# Tuning a minibinder for a MOSC domain-containing protein

The target was a MOSC domain-containing protein from Actinomycetota.

Target sequence: MGFGRRCFFGHPWRVFEENAVSGFVEGIYVASRAGARAERVGEARALVGRGLEGDRYAEGAGHWSRFGRSCEVTLVEAEDLEAMEREAGVRVMGGEHRRNVVLRGLGLDGVRRKKFRIGEAVFEYQKPCSICRYVERLTEPGMTEALKGRGGICARVVEEGEIREGDPVSVM

Starting binder sequence: MKTPEEYFQEMMAAIKEVAKKIQNAGSAEEAIRIIEDAIAKAGGNELLRKQLEHLKRKVIEKRGQKRFTIPIDGYRLEYPAPPQ

Predicted structure:
């Protein structure tokens, strides 16, 4: 039940309920270059064709940037990260996973082949994130094994805008 | 002690109430007062406070425009409403 197109008292605001909300952003991480530590930020601007402003792939400084298509934005489930720490003993909750966006309350299988909105931006699922030994060199032994099946997804930006911690996610 | 999901559900409920009140506001200035009141009542819910501060900032930024639209947490707020 949404607010619809009702006007009350001839006055100026109208409120529309859009898509159902399925989860929210728990954290956003960017790294300015391939070897830099991922830093938690409160907000980031998503840029079509590039990813998150200031991140290594948006600036062409990512590990895979020289190999053509780069992953624009990476997303991972907070629940998967918690399971990794519990089951494999690796440290991941500080951004060691090196993904851009940590989501809670939304299974990422639910966005397969779909678009989804976060804040002002719209993303489109592309593929599961690749897991490689490069991440392990930057973190600790066992990280690549811990990420198997829990490494999150790659998405592209299809509508630019700001995303922030606490933003709900809506599947379109 | 609340879980992240409980804080999120509280936030969504509060945002729904703010949207409902704003729908009946007579001006951008009244909407700002509604948002400020909600911020004051947010308590320890950091998710809610951040979203309300963002919404307040957007209304303040856009209020000089003849028409504007603000997406917030699954809602779209339009000001002033299109003619019917």
């Amino acid at each position: 039940m949404g607010f619809g197109r009702r006007c009350f008292f001839g006055h100026p605001w109208r409120v529309f309920e859009e898509n159902a909300v399925s989860g929210f952003v728990e954290g956003i991480y960017v790294a300015s270059r391939a070897g830099a530590r991922a830093e938690r930020v409160g907000e980031a601007r998503a840029l079509v064709g590039r990813g998150l402003e200031g991140d290594r792939y948006a600036e062409g400084a990512g590990h895979w940037s020289r190999f053509g298509r780069s992953c624009e934005v990476t997303l991972v489930e907070a629940e998967d990260l918690e399971a990794m720490e519990r089951e494999a003993g690796v440290r991941v909750m500080g951004g060691e996973h090196r993904r851009n966006v940590v989501l809670r309350g939304l299974g990422l299988d639910g966005v397969r082949r779909k678009k989804f909105r976060i804040g002002e931006a719209v993303f489109e699922y592309q593929k599961p994130c690749s897991i490689c030994r490069y991440v392990e060199r930057l973190t600790e032994p066992g990280m690549t094994e811990a990420l198997k099946g829990r490494g999150g997804i790659c998405a592209r930006v299809v509508e630019e805008g700001e995303i922030r911690e606490g933003d709900p996610v809506s599947v379109m | 002690m609340k879980t992240p999901e409980e804080y999120f559900q509280e936030m969504m409920a509060a945002i729904k109430e703010v949207a409902k009140k704003i729908q009946n506001a007579g001006s951008a200035e009244e909407a700002i007062r509604i948002i400020e009141d909600a911020i004051a009542k947010a308590g320890g819910n950091e998710l809610l406070r951040k979203q309300l501060e963002h919404l307040k900032r957007k209304v303040i930024e856009k209020r000089g425009q003849k028409r504007f639209t603000i997406p917030i947490d699954g809602y779209r707020l339009e000001y002033p409403a299109p003619p019917q």

The structures and binding outcomes described here were all predicted by a computer model, and none was measured.

## 1. Ile22 to Val

Ile22, in the binder's first helix, rested against the target's Trp13. The valine mutant came out behind in the prediction. Val22 still reached Trp13, but the binder's Lys20 and Tyr75 lost contact with the target's Phe3. The shorter side chain may have fitted less snugly beside the tryptophan.

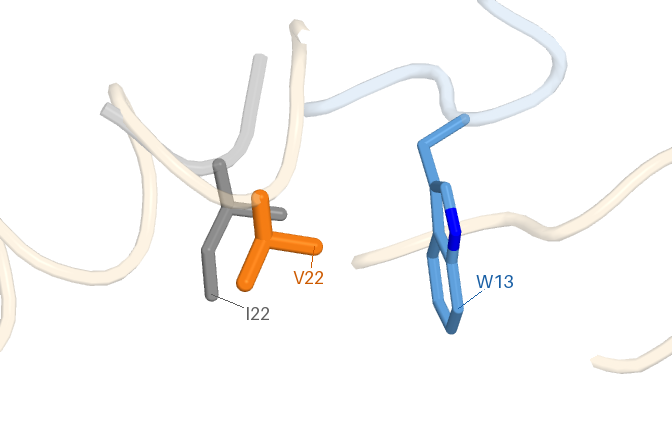
Ile22 to Val beside the target's Trp13, with the old side chain in gray, the new one in orange and the target in blue. The close-ups each come from a single predicted structure, whose polar contacts are dashed; the text goes by what most predictions agree on, which may be fewer bonds.

## 2. Met12 to Trp

Met12, in the same helix, lay against the target's Val21 and Pro168. Tryptophan was predicted to impair binding. It kept Val21 but lost Pro168, and contacts shifted elsewhere, including the loss of a salt bridge from the binder's Lys50 to the target's Glu165. A rigid ring probably suited this spot less well than flexible methionine.

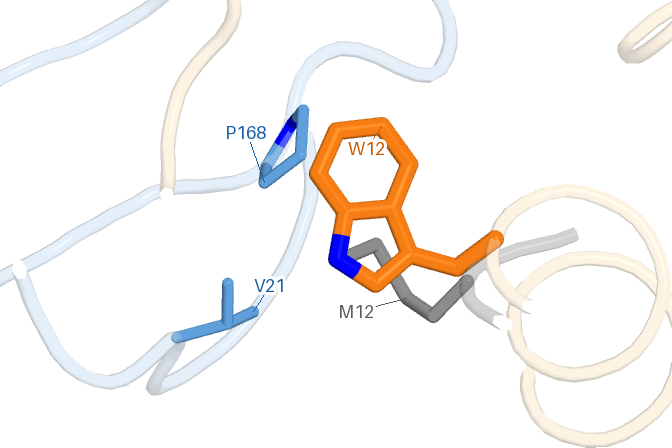
Met12 to Trp, with the target's Val21 and Pro168.

## 3. Tyr75 to Gln

Tyr75, in the binder's second strand, touched the target's Phe3 and Glu17. Glutamine was expected to hurt, so the starting design remained the parent. The mutant could not be placed reliably on the target, which left the loss of aromatic packing as only a plausible explanation.

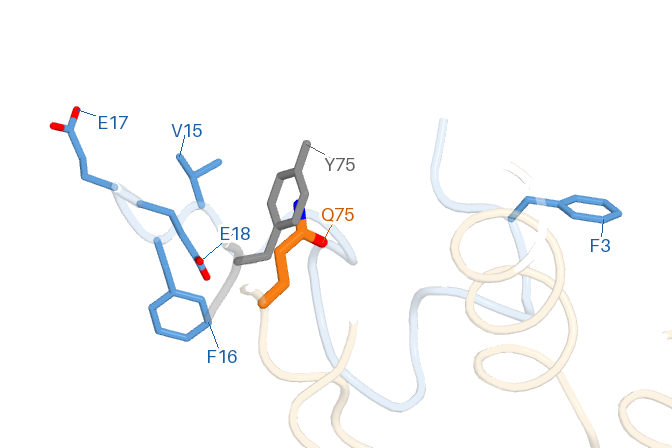
Tyr75 to Gln, near the target's Phe3 and Val15 through Glu18.

## 4. Pro71 to Phe

Pro71 sat in the binder's first strand and made no consistent contact with the target. This mutant came out ahead in the prediction and became the parent. Phe71 found no steady partner either, and the binder's Lys20 and Tyr75 let go of the target's Phe3, so the contacts did not explain the gain. Replacing proline restores a backbone NH, which may have steadied the strand.

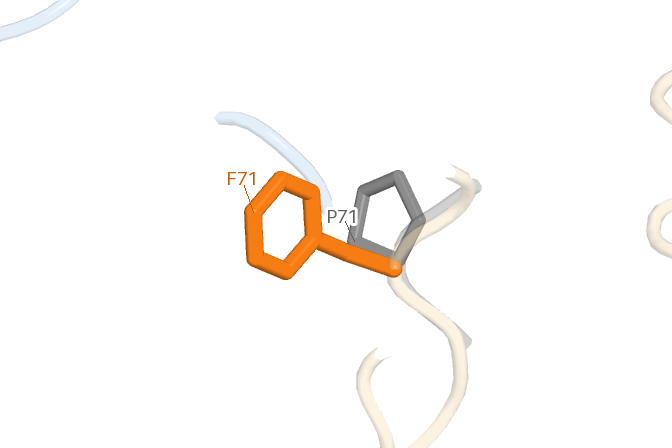
Pro71 to Phe, with no target residue near enough to show.

## 5. Leu55 to Asp

Leu55, in the binder's third helix, had no lasting contact with the target. Aspartate was predicted to be very harmful, and no trustworthy bound arrangement emerged. If the leucine helped hold the binder's core together, a charge there could have disrupted the fold.

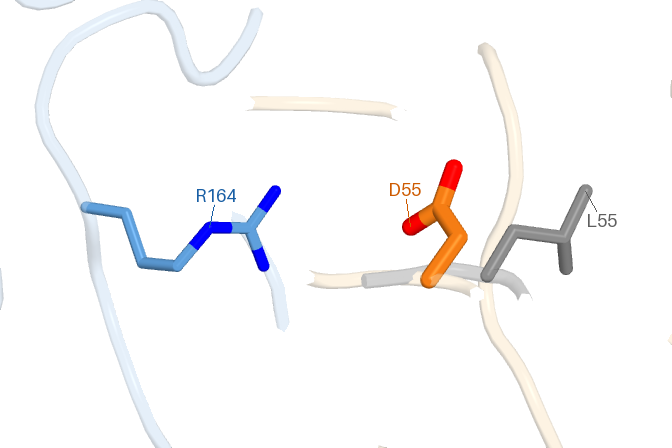
Leu55 to Asp, with the target's Arg164.

## 6. Gly74 to Asn

Gly74, just before the binder's second strand, formed a backbone hydrogen bond with the target's Glu18. Asparagine was predicted to be harmless but no better, and was not kept. It preserved that bond, added one to the target's Glu17 and touched its Val21, while the binder's Met12 shifted from the target's Pro168 to Val21. The shared backbone bond may have mattered more than these additions.

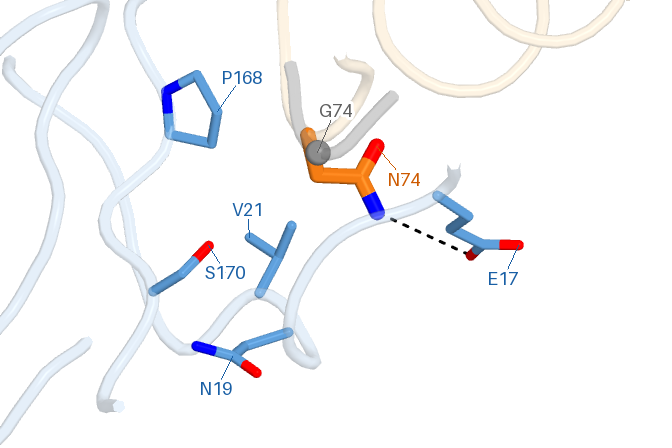
Gly74 to Asn, among the target's Glu17, Asn19, Val21, Pro168 and Ser170.

## 7. Ala28 to Val

Ala28, in the binder's second helix, only grazed the target's Trp13. The valine mutant came out level in the prediction, and the parent stayed. Val28 also just brushed the ring, so its extra bulk apparently added little. A backbone hydrogen bond between the binder's Asn24 and the target's His11 disappeared at no evident cost.

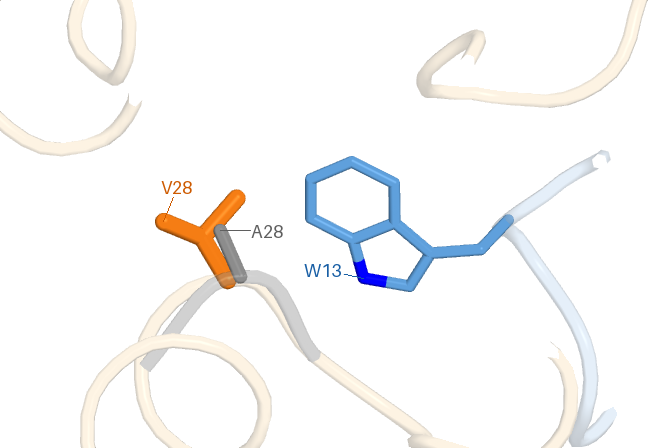
Ala28 to Val, beside the target's Trp13.

## 8. His54 to Tyr

His54, in the binder's third helix, leaned on the target's Arg164. Tyrosine was expected neither to help nor to hurt, and was not carried forward. It kept that contact and formed a hydrogen bond to the target's Glu120, perhaps merely replacing bonds to water.

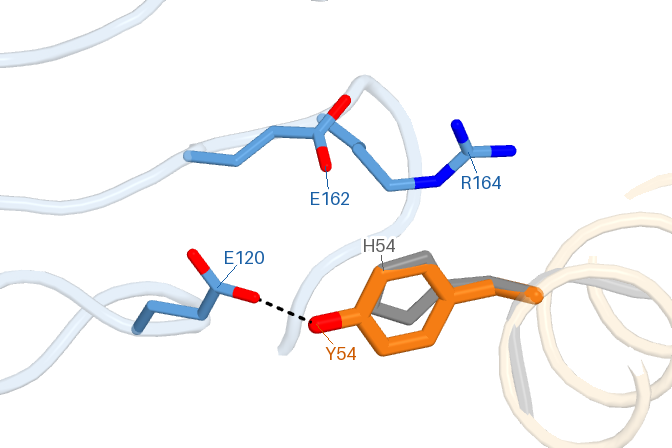
His54 to Tyr, with the target's Glu120, Glu162 and Arg164.

## 9. Leu47 to Gln

Leu47, earlier in that helix, made only glancing contact with the target's Gly166. The mutant fell far behind in the prediction. Gln47 actually settled against Gly166, while the binder's Glu5 stopped packing against the target's Arg104. These shifts did not clearly explain so large a drop, though a polar side chain may have disturbed the packing of the binder's helices.

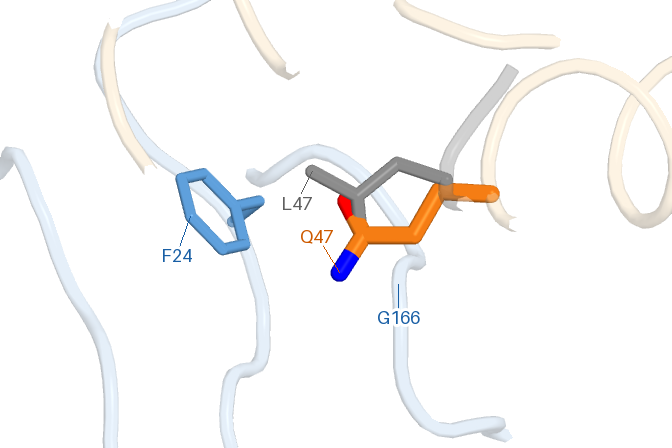
Leu47 to Gln, near the target's Phe24 and Gly166.

## 10. Pro83 to Met

Pro83, in the binder's tail, had no stable partner on the target. Methionine was predicted to be neutral, leaving the parent unchanged. It found no partner either, probably because the tip of the tail was peripheral to the interface.

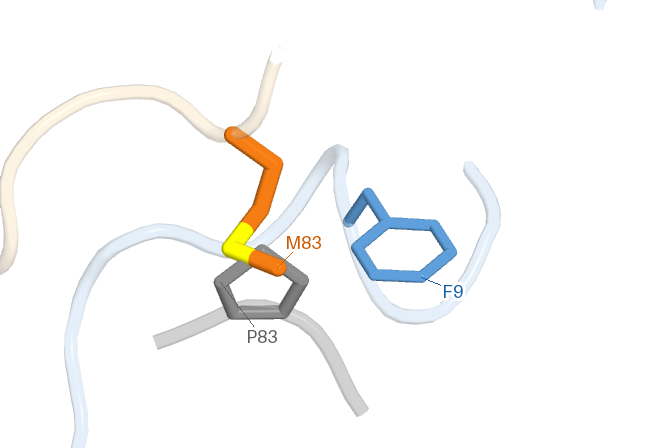
Pro83 to Met near the target's Phe9, with the old binder overlaid on the new pose.

## 11. Ala31 to Met

Ala31, in the binder's second helix, sat against the target's Trp13. Methionine was predicted to impair binding severely. Met31 made no steady target contact, and Trp13 also lost its packing with the binder's Val59 and its backbone hydrogen bond with Ser27. The longer side chain likely crowded the pocket that held the tryptophan.

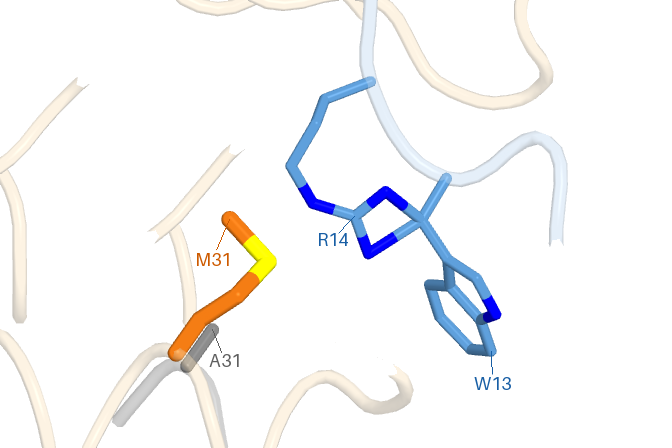
Ala31 to Met, with the target's Trp13 and Arg14.

## 12. Asp73 to Pro

Asp73, in the loop between the binder's strands, touched the target's Pro168 and lay close to its similarly charged Asp167. The proline mutant came out far ahead in the prediction and became the parent, with Phe71 retained.

Pro73 kept the Pro168 contact without the charge clash. The binder's Gln51 gained a hydrogen bond to the backbone of the target's Glu165, and His54 gained one to the target's Arg164. The binder's Phe71 now reached the target's Glu120, although Lys58 lost its salt bridge to that glutamate. Relief of repulsion probably contributed, and proline may also have stiffened the turn, but this mutant could not separate those effects.

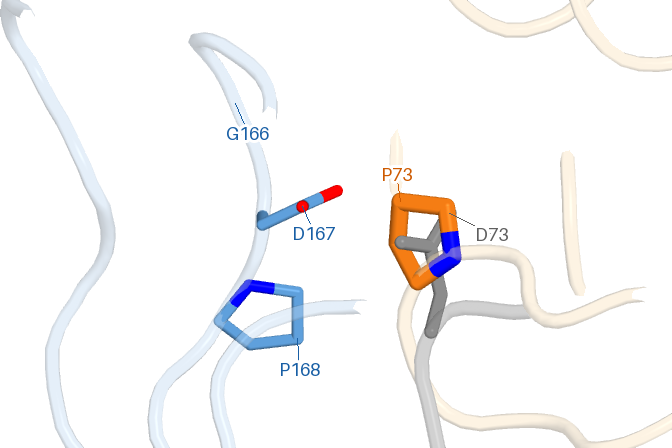
Asp73 to Pro, beside the target's Gly166, Asp167 and Pro168.

## 13. Met11 to Ala

In the new parent, Met11 of the first helix only skimmed the target's Gly166. Alanine was expected to hurt badly. It had no steady target contact, the binder's Phe8 lost the target's Pro168, and Phe71 lost the target's Arg117. The methionine may have supported the fold that positioned those rings.

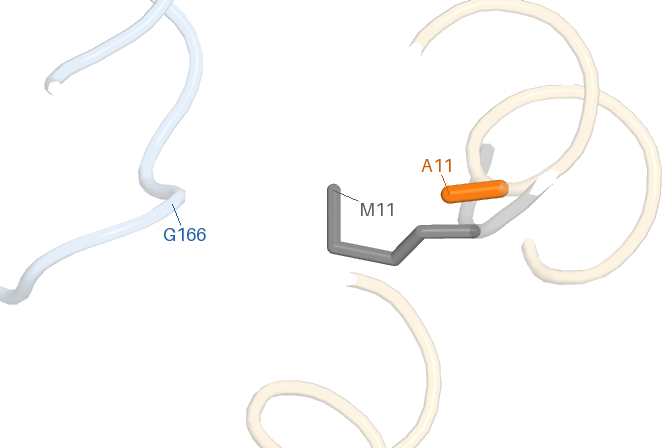
Met11 to Ala, with the target's Gly166.

## 14. Gln23 to Glu

Gln23, late in the binder's first helix, lay against the target's Val15. Glutamate made little difference to predicted binding and was not adopted. The contact survived, suggesting that it depended more on the side chain's shape than on its charge.

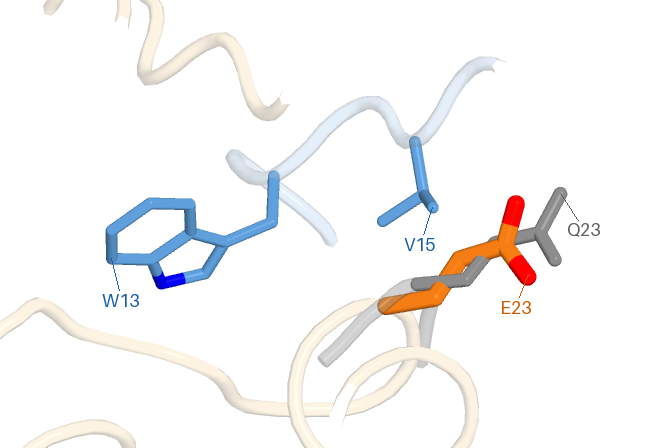
Gln23 to Glu, near the target's Trp13 and Val15.

## 15. Gly26 to Lys

Gly26, in the loop after that helix, lightly brushed the target's Pro12. The lysine mutant came out about even in the prediction, so the parent stood. Lys26 only grazed the target's Gly10 and Pro12, probably remaining mostly in solvent. A new salt bridge from the binder's Arg57 to the target's Glu43 brought no clear benefit.

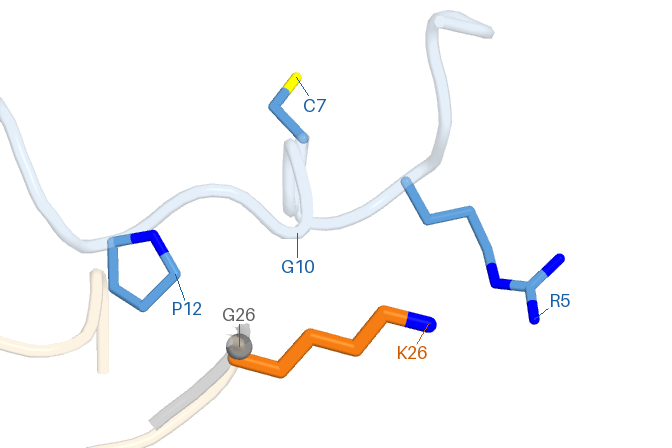
Gly26 to Lys, with the target's Arg5, Cys7, Gly10 and Pro12.

## What this target wants from a binder

The best design combined Pro71 to Phe with Asp73 to Pro. It came out far ahead of the start in the prediction, with a confidently modelled interface.

Final binder sequence: MKTPEEYFQEMMAAIKEVAKKIQNAGSAEEAIRIIEDAIAKAGGNELLRKQLEHLKRKVIEKRGQKRFTIFIPGYRLEYPAPPQ

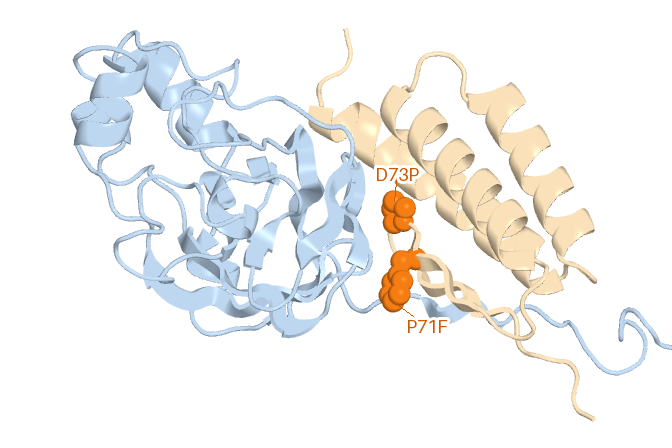
The final complex, with the target in pale blue, the binder in pale orange and the changed side chains as orange spheres.

The predictions favored a close hydrophobic pocket around the target's Trp13, built from the binder's Ile22, Ala31, Val59, Phe68, Leu77 and Tyr79. Position 31 did far better with small alanine than with methionine, and position 22 preferred isoleucine to valine. Next to the pocket, the binder's Gly74, Arg76 and Glu78 paired backbone to backbone with the target's Glu18, Phe16 and Arg14, and aromatic tyrosine was preferred to glutamine at position 75.

On the target's other patch, Arg164 through Pro168, the predictions favored hydrogen bonds from the binder's Gln51, a ring such as histidine or tyrosine at position 54, and nonpolar contact from Phe8 and Pro73. They also favored phenylalanine over proline at binder position 71, which ended up against the target's Arg117, Gly119 and Glu120.

The predictions argued against an acidic side chain beside the target's Asp167 and against bulky tryptophan at binder position 12. They also favored keeping the binder's Met11, Leu47 and Leu55 large and hydrophobic: although these residues had little direct contact with the target, replacing them was predicted to be very costly.